A lysine on one helix of YlqD, a protein from Pectinatus, stands out at this site: aspartates from the starting nanobody's CDR3 converge on its charge. The surrounding target surface combines helices with neighbouring strands.

Target sequence: MDSITLQSPVTVKAKVTEKFKTDMLFNLKREIEKIDAEVSHIDKDMKQLLAEENNDMQRVSAMLQRMEEEKHKRLSYKENLNHKIADTEGLEIGAEVVQGTLQRLIEIKVGDMMPEIMNTELLVEDGKIIEMRA

Starting nanobody (VHH): EVQLVESGGGLVQPGRSLTLSCAASGFTISDKAMGWYRQAPGKQRELVAAIGNGLTHYADSVKGRFTISRDNAKNSIYLQMNSLRPEDTALYYCALDVVPLYINTDGNYDYWGQGTQVTVSS

Backbone model:
């Protein structure tokens, strides 16, 4: 046996560009706009429900509770998206952001240097692999 | 409204298979990072599998047994779970990242489903 095959992790990093930041911010802000519209609609529905003459106040109370839960869920999503916006705005051009890890098959043999085998990274810029580091 | 609805969970015997589905509505998922997470009682939520634009990743504990896939026509992702073990028992969640990333294994996802229970027991 002259060699063996192993799986080795590959770290995927994105290089921060103006396009990277612009695309991320556009998507995040557009999603927030959608959430704001949904919350506004829920608020209008709750106001209309409270203005209606209804003799079953227990049912109305249950409906309001569900509407408040739906609103709270959406505000929680918005808060997380706002944190992502702040993080994205703070990224410097040329910085590298870890995106995740993939696996590759490698063949190893007597004489190979372990650090070179174990430390593989892919750097992606605007959808293109621009560097492979070993 | 963005919704992620998991289905396909259930009670199965060890060694059997299940397919989980996650249907997305209110958002087109076709090039977005998505993932399957699971949480067993008393444990932290953990990544099971992630899919990005052309890329997949699996936790070591499920590699070779589970397969994540995406069907853009149905705006859905799936988790094929083969050779199920009792330790795979958990509540399984689908997650969506709204930004265009290649893959997300860090867990900072924007939307989460409510989960579907998978129980593997004799």
């Amino acid at each position: 046996m002259d060699s063996i095959t192993l799986q080795s992790p590959v770290t995927v990093k994105a290089k921060v560009t103006e396009k990277f930041k612009t695309d991320m911010l556009f998507n995040l802000k557009r999603e927030i706009e959608k959430i704001d519209a949904e919350v506004s609609h829920i608020d209008k529905d709750m106001k209309q429900l409270l203005a209606e003459e209804n003799n079953d106040m227990q049912r109305v109370s249950a409906m309001l509770q569900r509407m408040e839960e739906e609103k709270h869920k959406r505000l929680s999503y918005k808060e997380n998206l706002n944190h992502k916006i702040a993080d994205t705005e703070g990224l410097e051009i040329g910085a590298e952001v870890v995106q995740g890890t993939l696996q590759r098959l490698i063949e190893i043999k007597v004489g190979d240097m372990m650090p070179e085998i174990m430390n593989t990274e892919l750097l992606v810029e605007d959808g293109k692999i621009i560097e492979m580091r070993a | 409204e963005v919704q992620l609805v998991e289905s396909g969970g259930g009670l199965v015997q060890p060694g059997r298979s299940l397919t989980l589905s996650c249907a997305a509505s209110g958002f087109t998922i076709s090039d977005k990072a998505m993932g399957w997470y699971r949480q067993a009682p008393g444990k932290q939520r953990e990544l099971v599998a992630a899919i990005g634009n052309g890329l997949t990743h699996y936790a070591d504990s499920v590699k070779g047994r589970f397969t994540i896939s995406r069907d853009n026509a149905k705006n859905s992702i799936y988790l094929q779970m083969n050779s199920l073990r009792p330790e795979d028992t958990a509540l399984y969640y689908c997650a969506l990242d709204v930004v265009p990333l290649y893959i997300n294994t860090d867990g900072n996802y924007d939307y989460w489903g409510q989960g579907t229970q998978v129980t593997v027991s004799s």

All structures and mutational effects here come from computational prediction, not from measurement. Numbering is sequential along each chain and follows no antibody scheme.

That lysine is target Lys84, and its partners are binder Asp97 and Asp110. Binder Val99 rests against target Met24 and Leu28, and binder Tyr111 against target Glu31 and Tyr77. Each round mutates the current lead, initially this starting nanobody.

## Round 1: Asn104Gln

Binder Asn104, in CDR3, only grazes target Gln99. Lengthening it to glutamine is predicted to diminish binding sharply, and no reliable complex emerges. So faint a contact does not explain so large a loss.

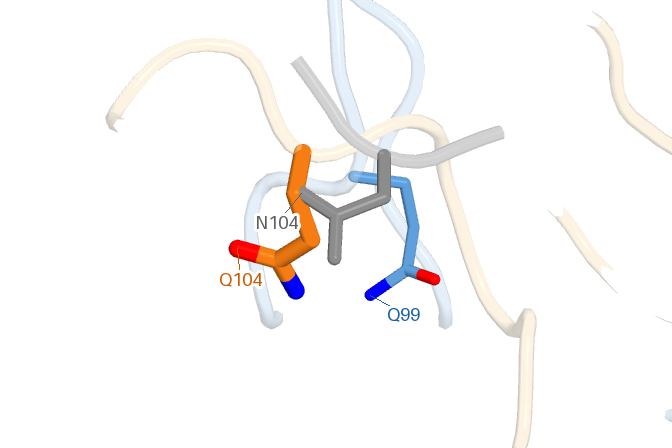
Asn104Gln overlaid on the earlier pose near target Gln99, with the old side chain gray, the new one orange and the target blue. Only one of the repeated predictions is pictured each time, with dashes for its possible hydrogen bonds; a bond that most other predictions lack is treated as absent in the text.

## Round 2: Gly52Leu/Leu101Gln

Binder Gly52, in CDR2, has no stable target contact, while Leu101 in CDR3 brushes target Gln99. The pair is predicted to be damaging.

The nanobody shifts, and its Gln101 lies against target Met24 and hydrogen-bonds to Thr88. Binder Leu55 gains packing against target Val12, Gln99 and Gly100, but polar links to target Lys34, Glu38 and Arg74 disappear, which may outweigh the gains.

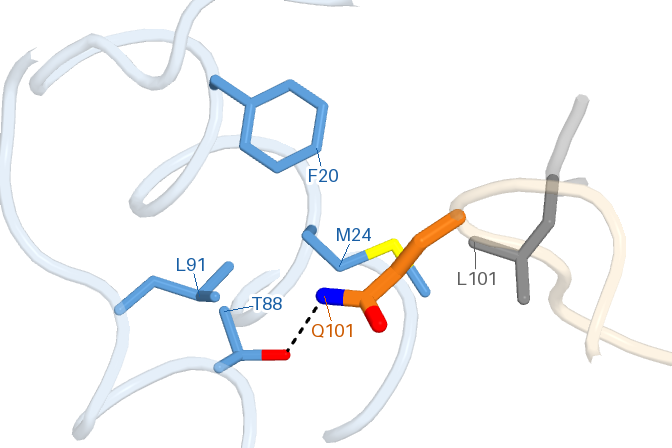
Leu101Gln with target Phe20, Met24, Thr88 and Leu91, the old binder overlaid on the new pose.

## Round 3: Gly52Leu

Here leucine replaces the non-contacting binder Gly52 with no other change. This is predicted to diminish binding.

Leu52 finds no lasting partner either, yet the pose moves and binder Leu55 gains the same strand contacts. Backbone hydrogen bonds to target Lys34 and Glu38 are lost, as is the packing of binder Phe27 against target Glu31. The leucine seems to act indirectly, trading helix contacts for strand contacts.

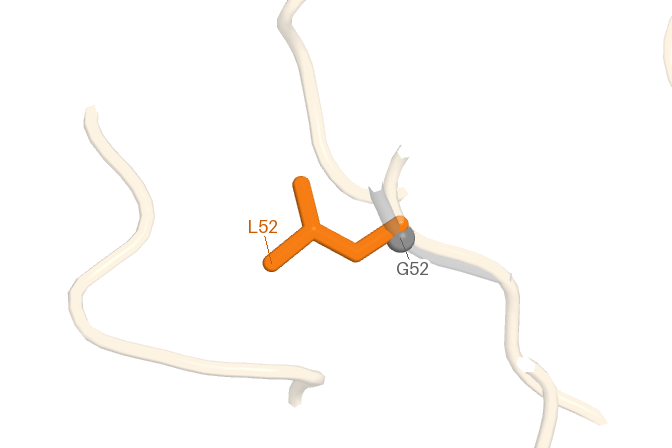
Gly52Leu, the old binder overlaid on the new pose, with no target residue near enough to draw.

## Round 4: Pro100Gly/Leu101Gln

Binder Pro100 and Leu101 lightly touch target Asn27 and Gln99, respectively. Replacing both is predicted to be severely damaging. The nanobody can no longer be placed with confidence, and this round alone cannot apportion the blame.

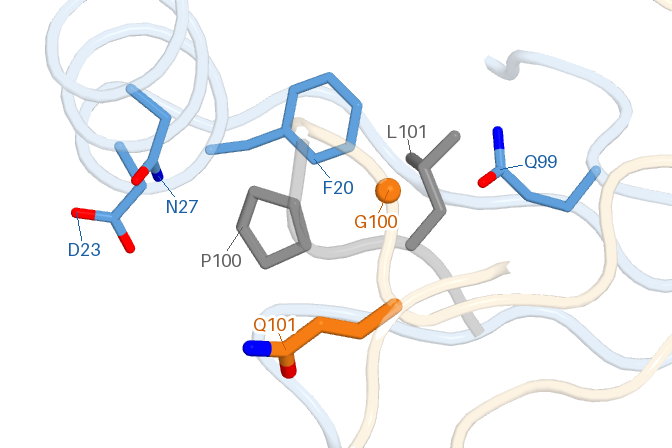
Pro100Gly/Leu101Gln overlaid on the earlier pose, with target Phe20, Asp23, Asn27 and Gln99.

## Round 5: Leu101Gln

Binder Leu101, at the fringe of target Gln99, now becomes glutamine on its own. The mutation is predicted to diminish binding greatly, leaving no dependable pose. The loop may need a hydrophobic residue here, although the milder loss alongside Gly52Leu suggests that context matters.

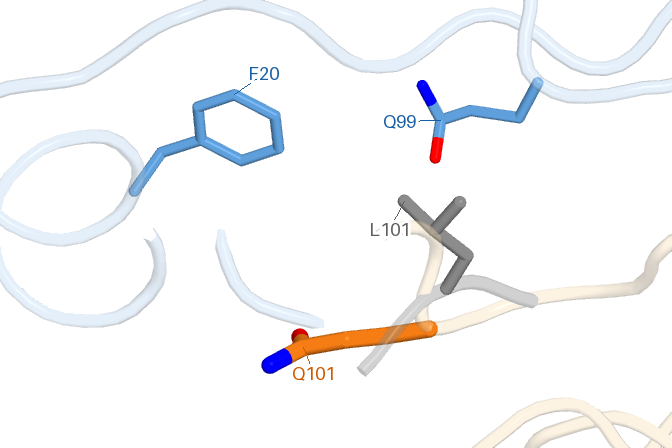
Leu101Gln with target Phe20 and Gln99.

## Round 6: Pro100Gly

This mutation removes only the ring of binder Pro100, which skims target Asn27. It is predicted to be highly damaging, and the binding geometry becomes uncertain. Glycine frees a backbone that proline restrains, so CDR3 may lose its shape in this background. The starting design remains the current lead.

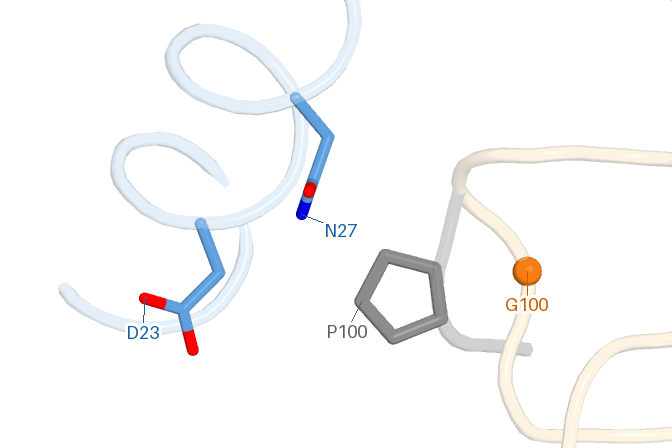
Pro100Gly overlaid on the earlier pose, with target Asp23 and Asn27.

## Round 7: Gly52Leu/Pro100Gly

These mutations combine changes at binder Gly52, which lacks a steady partner, and Pro100, which just reaches target Asn27. Together they are predicted to boost binding, though each was unfavourable alone, and the double mutant becomes the current lead.

Neither new residue holds the target. Instead the pose shifts: binder Leu55 gains target Val12, Gln99 and Gly100, while binder Tyr102 leaves target Val124 and Gly127. Binder Leu101 now sits against target Phe20, Asp23 and Met24, and the helix contacts lost with Gly52Leu alone survive. Perhaps Leu52 favours a placement that only a more flexible CDR3 can accommodate well.

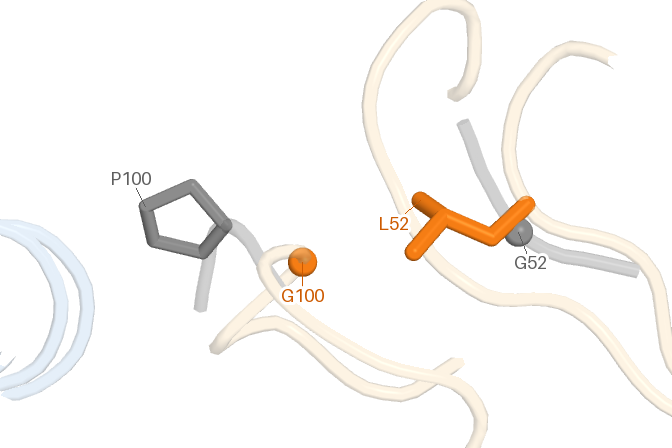
Gly52Leu/Pro100Gly, the old binder overlaid on the new pose, with no target residue near enough to draw.

## Round 8: Asp97Gln/Asn108Glu

Binder Asp97 forms a salt bridge with target Lys84. Binder Asn108 leans on that lysine, makes a backbone hydrogen bond with it and also bonds to target Asn80. The double mutation is predicted to diminish binding steeply, and no trustworthy pose remains. An acid at position 108 apparently cannot stand in for the original arrangement, though either change could be responsible.

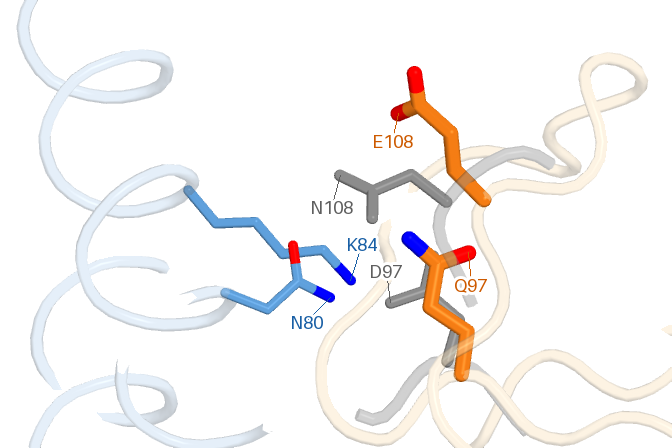
Asp97Gln/Asn108Glu with target Asn80 and Lys84.

## Round 9: Leu101Phe

In the current lead, binder Leu101 nestles against target Phe20, Asp23 and Met24, with a backbone hydrogen bond to Gln99. Phenylalanine here is predicted to be very damaging.

It retains these contacts except that with Asp23. Farther away, binder Gly26 loses its bond to target Lys34, and binder Asp110 its packing against target Lys84. The larger ring may nudge the wider interface out of place.

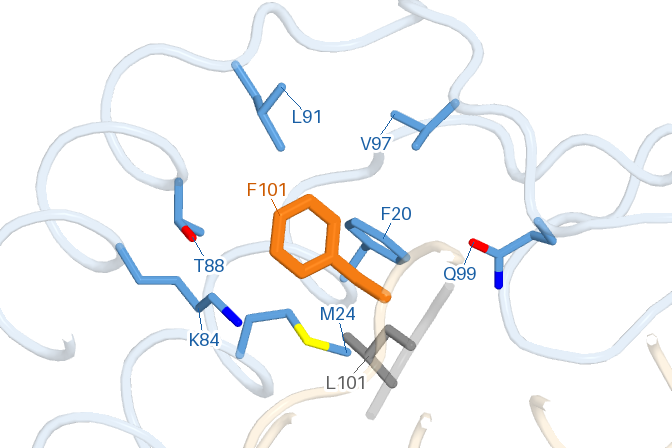
Leu101Phe with target Phe20, Met24, Lys84, Thr88, Leu91, Val97 and Gln99.

## Round 10: Leu101Lys

Lysine puts a positive charge where binder Leu101 meets target Phe20, Asp23 and Met24. It is predicted to diminish binding drastically, with no convincing complex. Although Asp23 offers an opposite charge, burying an amine beside the nonpolar residues probably costs too much.

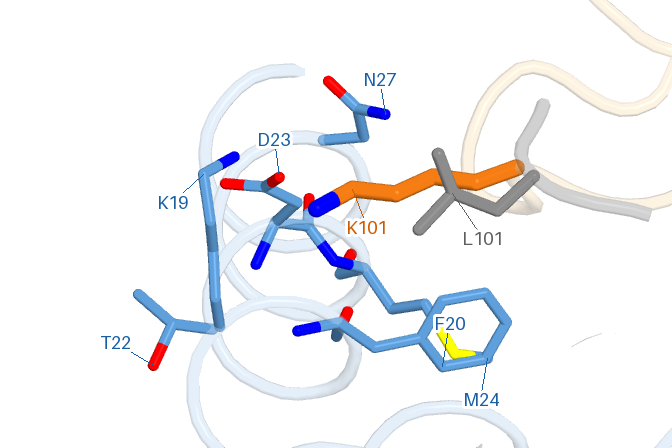
Leu101Lys overlaid on the earlier pose, with target Lys19, Phe20, Thr22, Asp23, Met24 and Asn27.

## Round 11: Lys32Leu

Binder Lys32, in CDR1, makes only glancing contact with target Asn27. Exchanging it for leucine is predicted to be severely damaging, and the nanobody has no clear placement. Its slight contact with the target does not account for this.

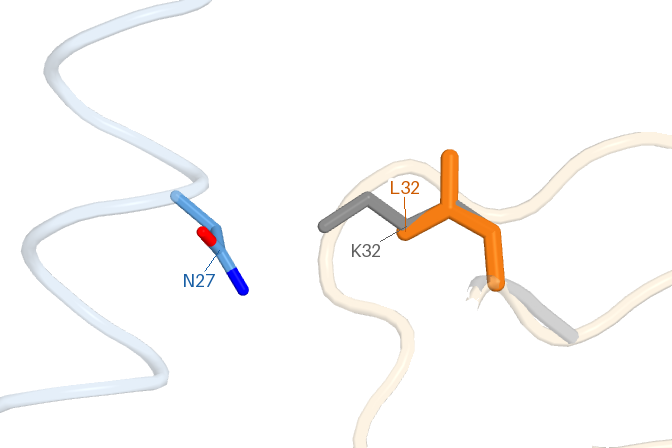
Lys32Leu overlaid on the earlier pose, with target Asn27.

## Round 12: His57Tyr

Binder His57, in CDR2, originally hydrogen-bonded to the backbone of target Thr101 but has no persistent partner in the current lead. Tyrosine is predicted to be advantageous, and it is carried forward with Gly52Leu/Pro100Gly.

Tyr57 has no stable target contact either, and binder Ile103 stops packing against target Gln99. The contacts leave this gain unexplained.

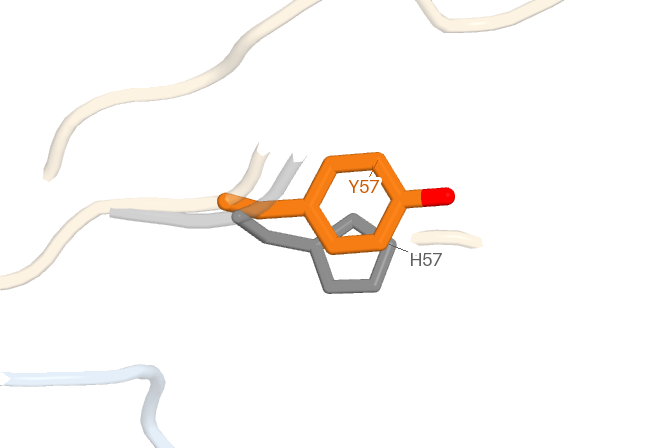
His57Tyr, with no target residue near enough to draw.

## Round 13: Leu101Val

Valine shortens binder Leu101, which still lies against target Phe20, Asp23 and Met24. The mutation is predicted to diminish binding heavily, and no credible pose is found. Valine branches close to the backbone and may fall short of the patch. Taken with phenylalanine, this suggests that shape matters as well as hydrophobicity.

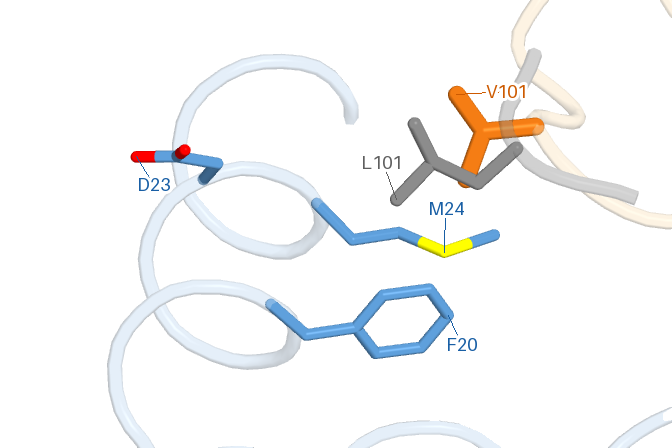
Leu101Val with target Phe20, Asp23 and Met24.

## Round 14: Leu55Ile/Asn104Thr

Binder Leu55 covers target Val12, Gln99, Gly100 and Leu102, while binder Asn104 now grazes target Lys84. Changing both is predicted to be highly damaging and leaves the complex poorly defined. Each introduces a beta-branched side chain that might strain its loop, but their effects cannot be separated.

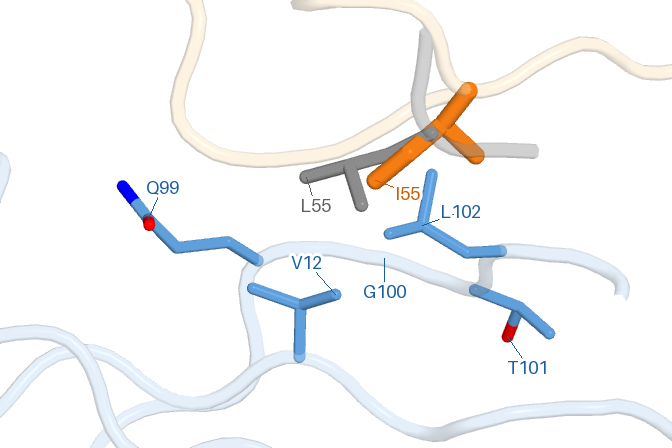
Leu55Ile with target Val12, Gln99, Gly100, Thr101 and Leu102.

## Round 15: Leu55Ile/Thr56Val

Binder Leu55 sits on the target strands, and its neighbour Thr56 pairs backbone to backbone with target Thr101. These mutations are predicted to diminish binding sharply.

Val56 preserves the pairing, but Ile55 no longer reaches target Val12, and binder Ile103 loses its main-chain hydrogen bond with target Gln99. A looser fit along the strands is plausible, though loss of the threonine hydroxyl may also contribute.

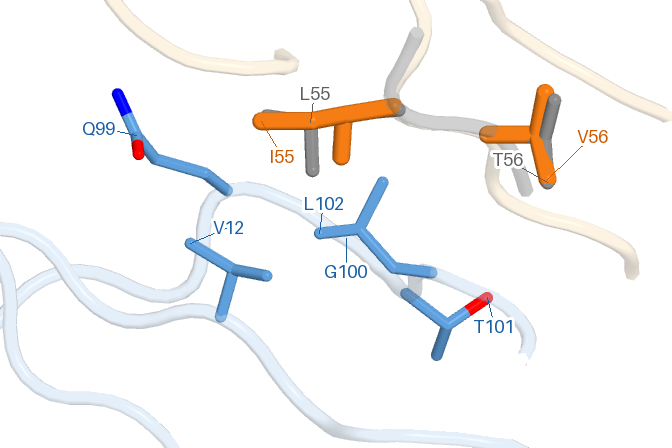
Leu55Ile/Thr56Val with target Val12, Gln99, Gly100, Thr101 and Leu102.

## Round 16: Leu55Tyr/Asp110Thr

The strand-facing binder Leu55 changes together with Asp110, which hydrogen-bonds to target Asn80, rests against Leu81 and Lys84, and pairs with the lysine's charge. The combination is predicted to be very damaging.

Tyr55 keeps leucine's partners, whereas Thr110 retains only target Leu81. Binder Asn108 also loses its hydrogen bonds to target Asn80 and Lys84. New packing of binder Val99 against target Lys84, and binder Ile103 against target Gln99, does not compensate. The broken polar network is the likelier cause, but tyrosine is not tested alone.

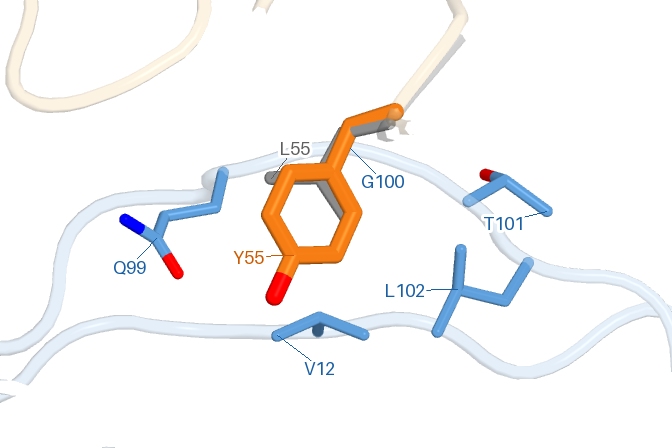
Leu55Tyr with target Val12, Gln99, Gly100, Thr101 and Leu102.

## Round 17: Leu55Ile/Asn108Asp

Binder Leu55, on the strands, is mutated alongside Asn108, the partner of target Asn80 and Lys84. This pair is predicted to diminish binding greatly.

Ile55 keeps leucine's contacts this time, but Asp108 loses the hydrogen bonds and scarcely reaches Lys84. Binder Tyr102 gains target Phe20, while binder Phe27 leaves target Glu31 and binder Ile103 loses its main-chain bond to target Gln99. Extra negative charge seems a poor substitute for the amide, although isoleucine, present only in unfavourable pairs, may share the blame.

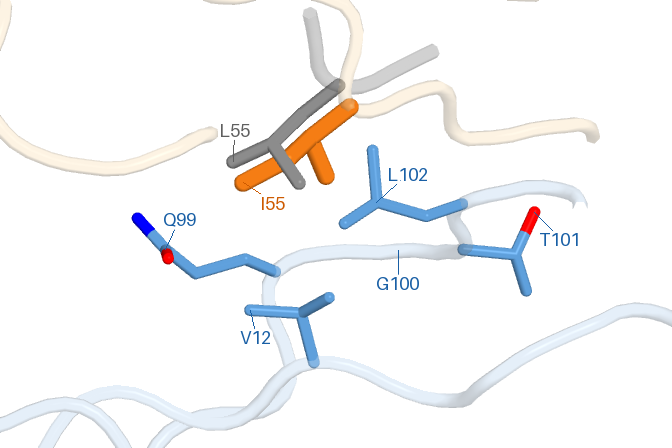
Leu55Ile with target Val12, Gln99, Gly100, Thr101 and Leu102.

## The final design and what the target wants

The best design is Gly52Leu/His57Tyr/Pro100Gly, from round 12. Together these mutations are predicted to boost binding greatly over the start, and the interface is modelled with confidence.

Final sequence: EVQLVESGGGLVQPGRSLTLSCAASGFTISDKAMGWYRQAPGKQRELVAAILNGLTYYADSVKGRFTISRDNAKNSIYLQMNSLRPEDTALYYCALDVVGLYINTDGNYDYWGQGTQVTVSS

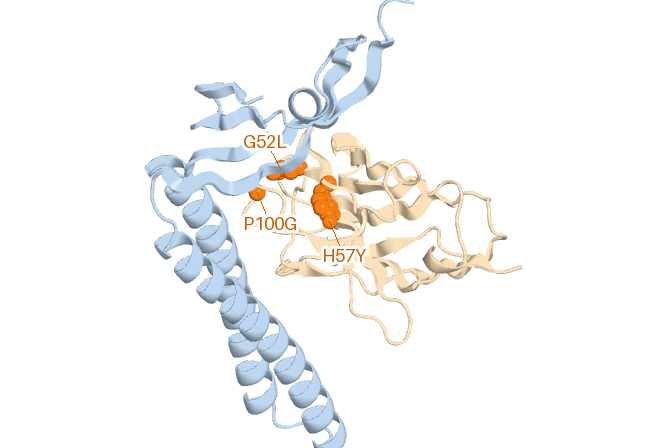
The whole final complex, with the target pale blue, the binder pale orange and the side chains changed by Gly52Leu/His57Tyr/Pro100Gly as orange spheres.

On the helices, the predictions favour acids at binder positions 97 and 110 and a neutral amide at 108, gathered around target Lys84 and Asn80. They also favour leucine at binder position 101, against target Phe20 and Met24. Binder Val99 covers target Met24 and Leu28, and binder Phe27, Val98 and Tyr111 surround target Glu31, though these positions are untested.

On the strands, the favoured arrangement has binder Leu55 against target Val12 and Leu102, with main-chain bonds from binder Thr56 and Ile103 to target Thr101 and Gln99, respectively. Leucine is the safest choice at 55, with the caveat that alternatives appear only in double mutants. Binder Leu52 and Gly100 seem to help indirectly and only as a pair, with Tyr57 adding a further predicted gain.

The predictions argue against rearranging the polar groups around target Lys84, or making binder position 101 smaller, aromatic, polar or charged. They also warn against treating lightly contacting residues, such as binder Lys32 and Asn104, as free to change.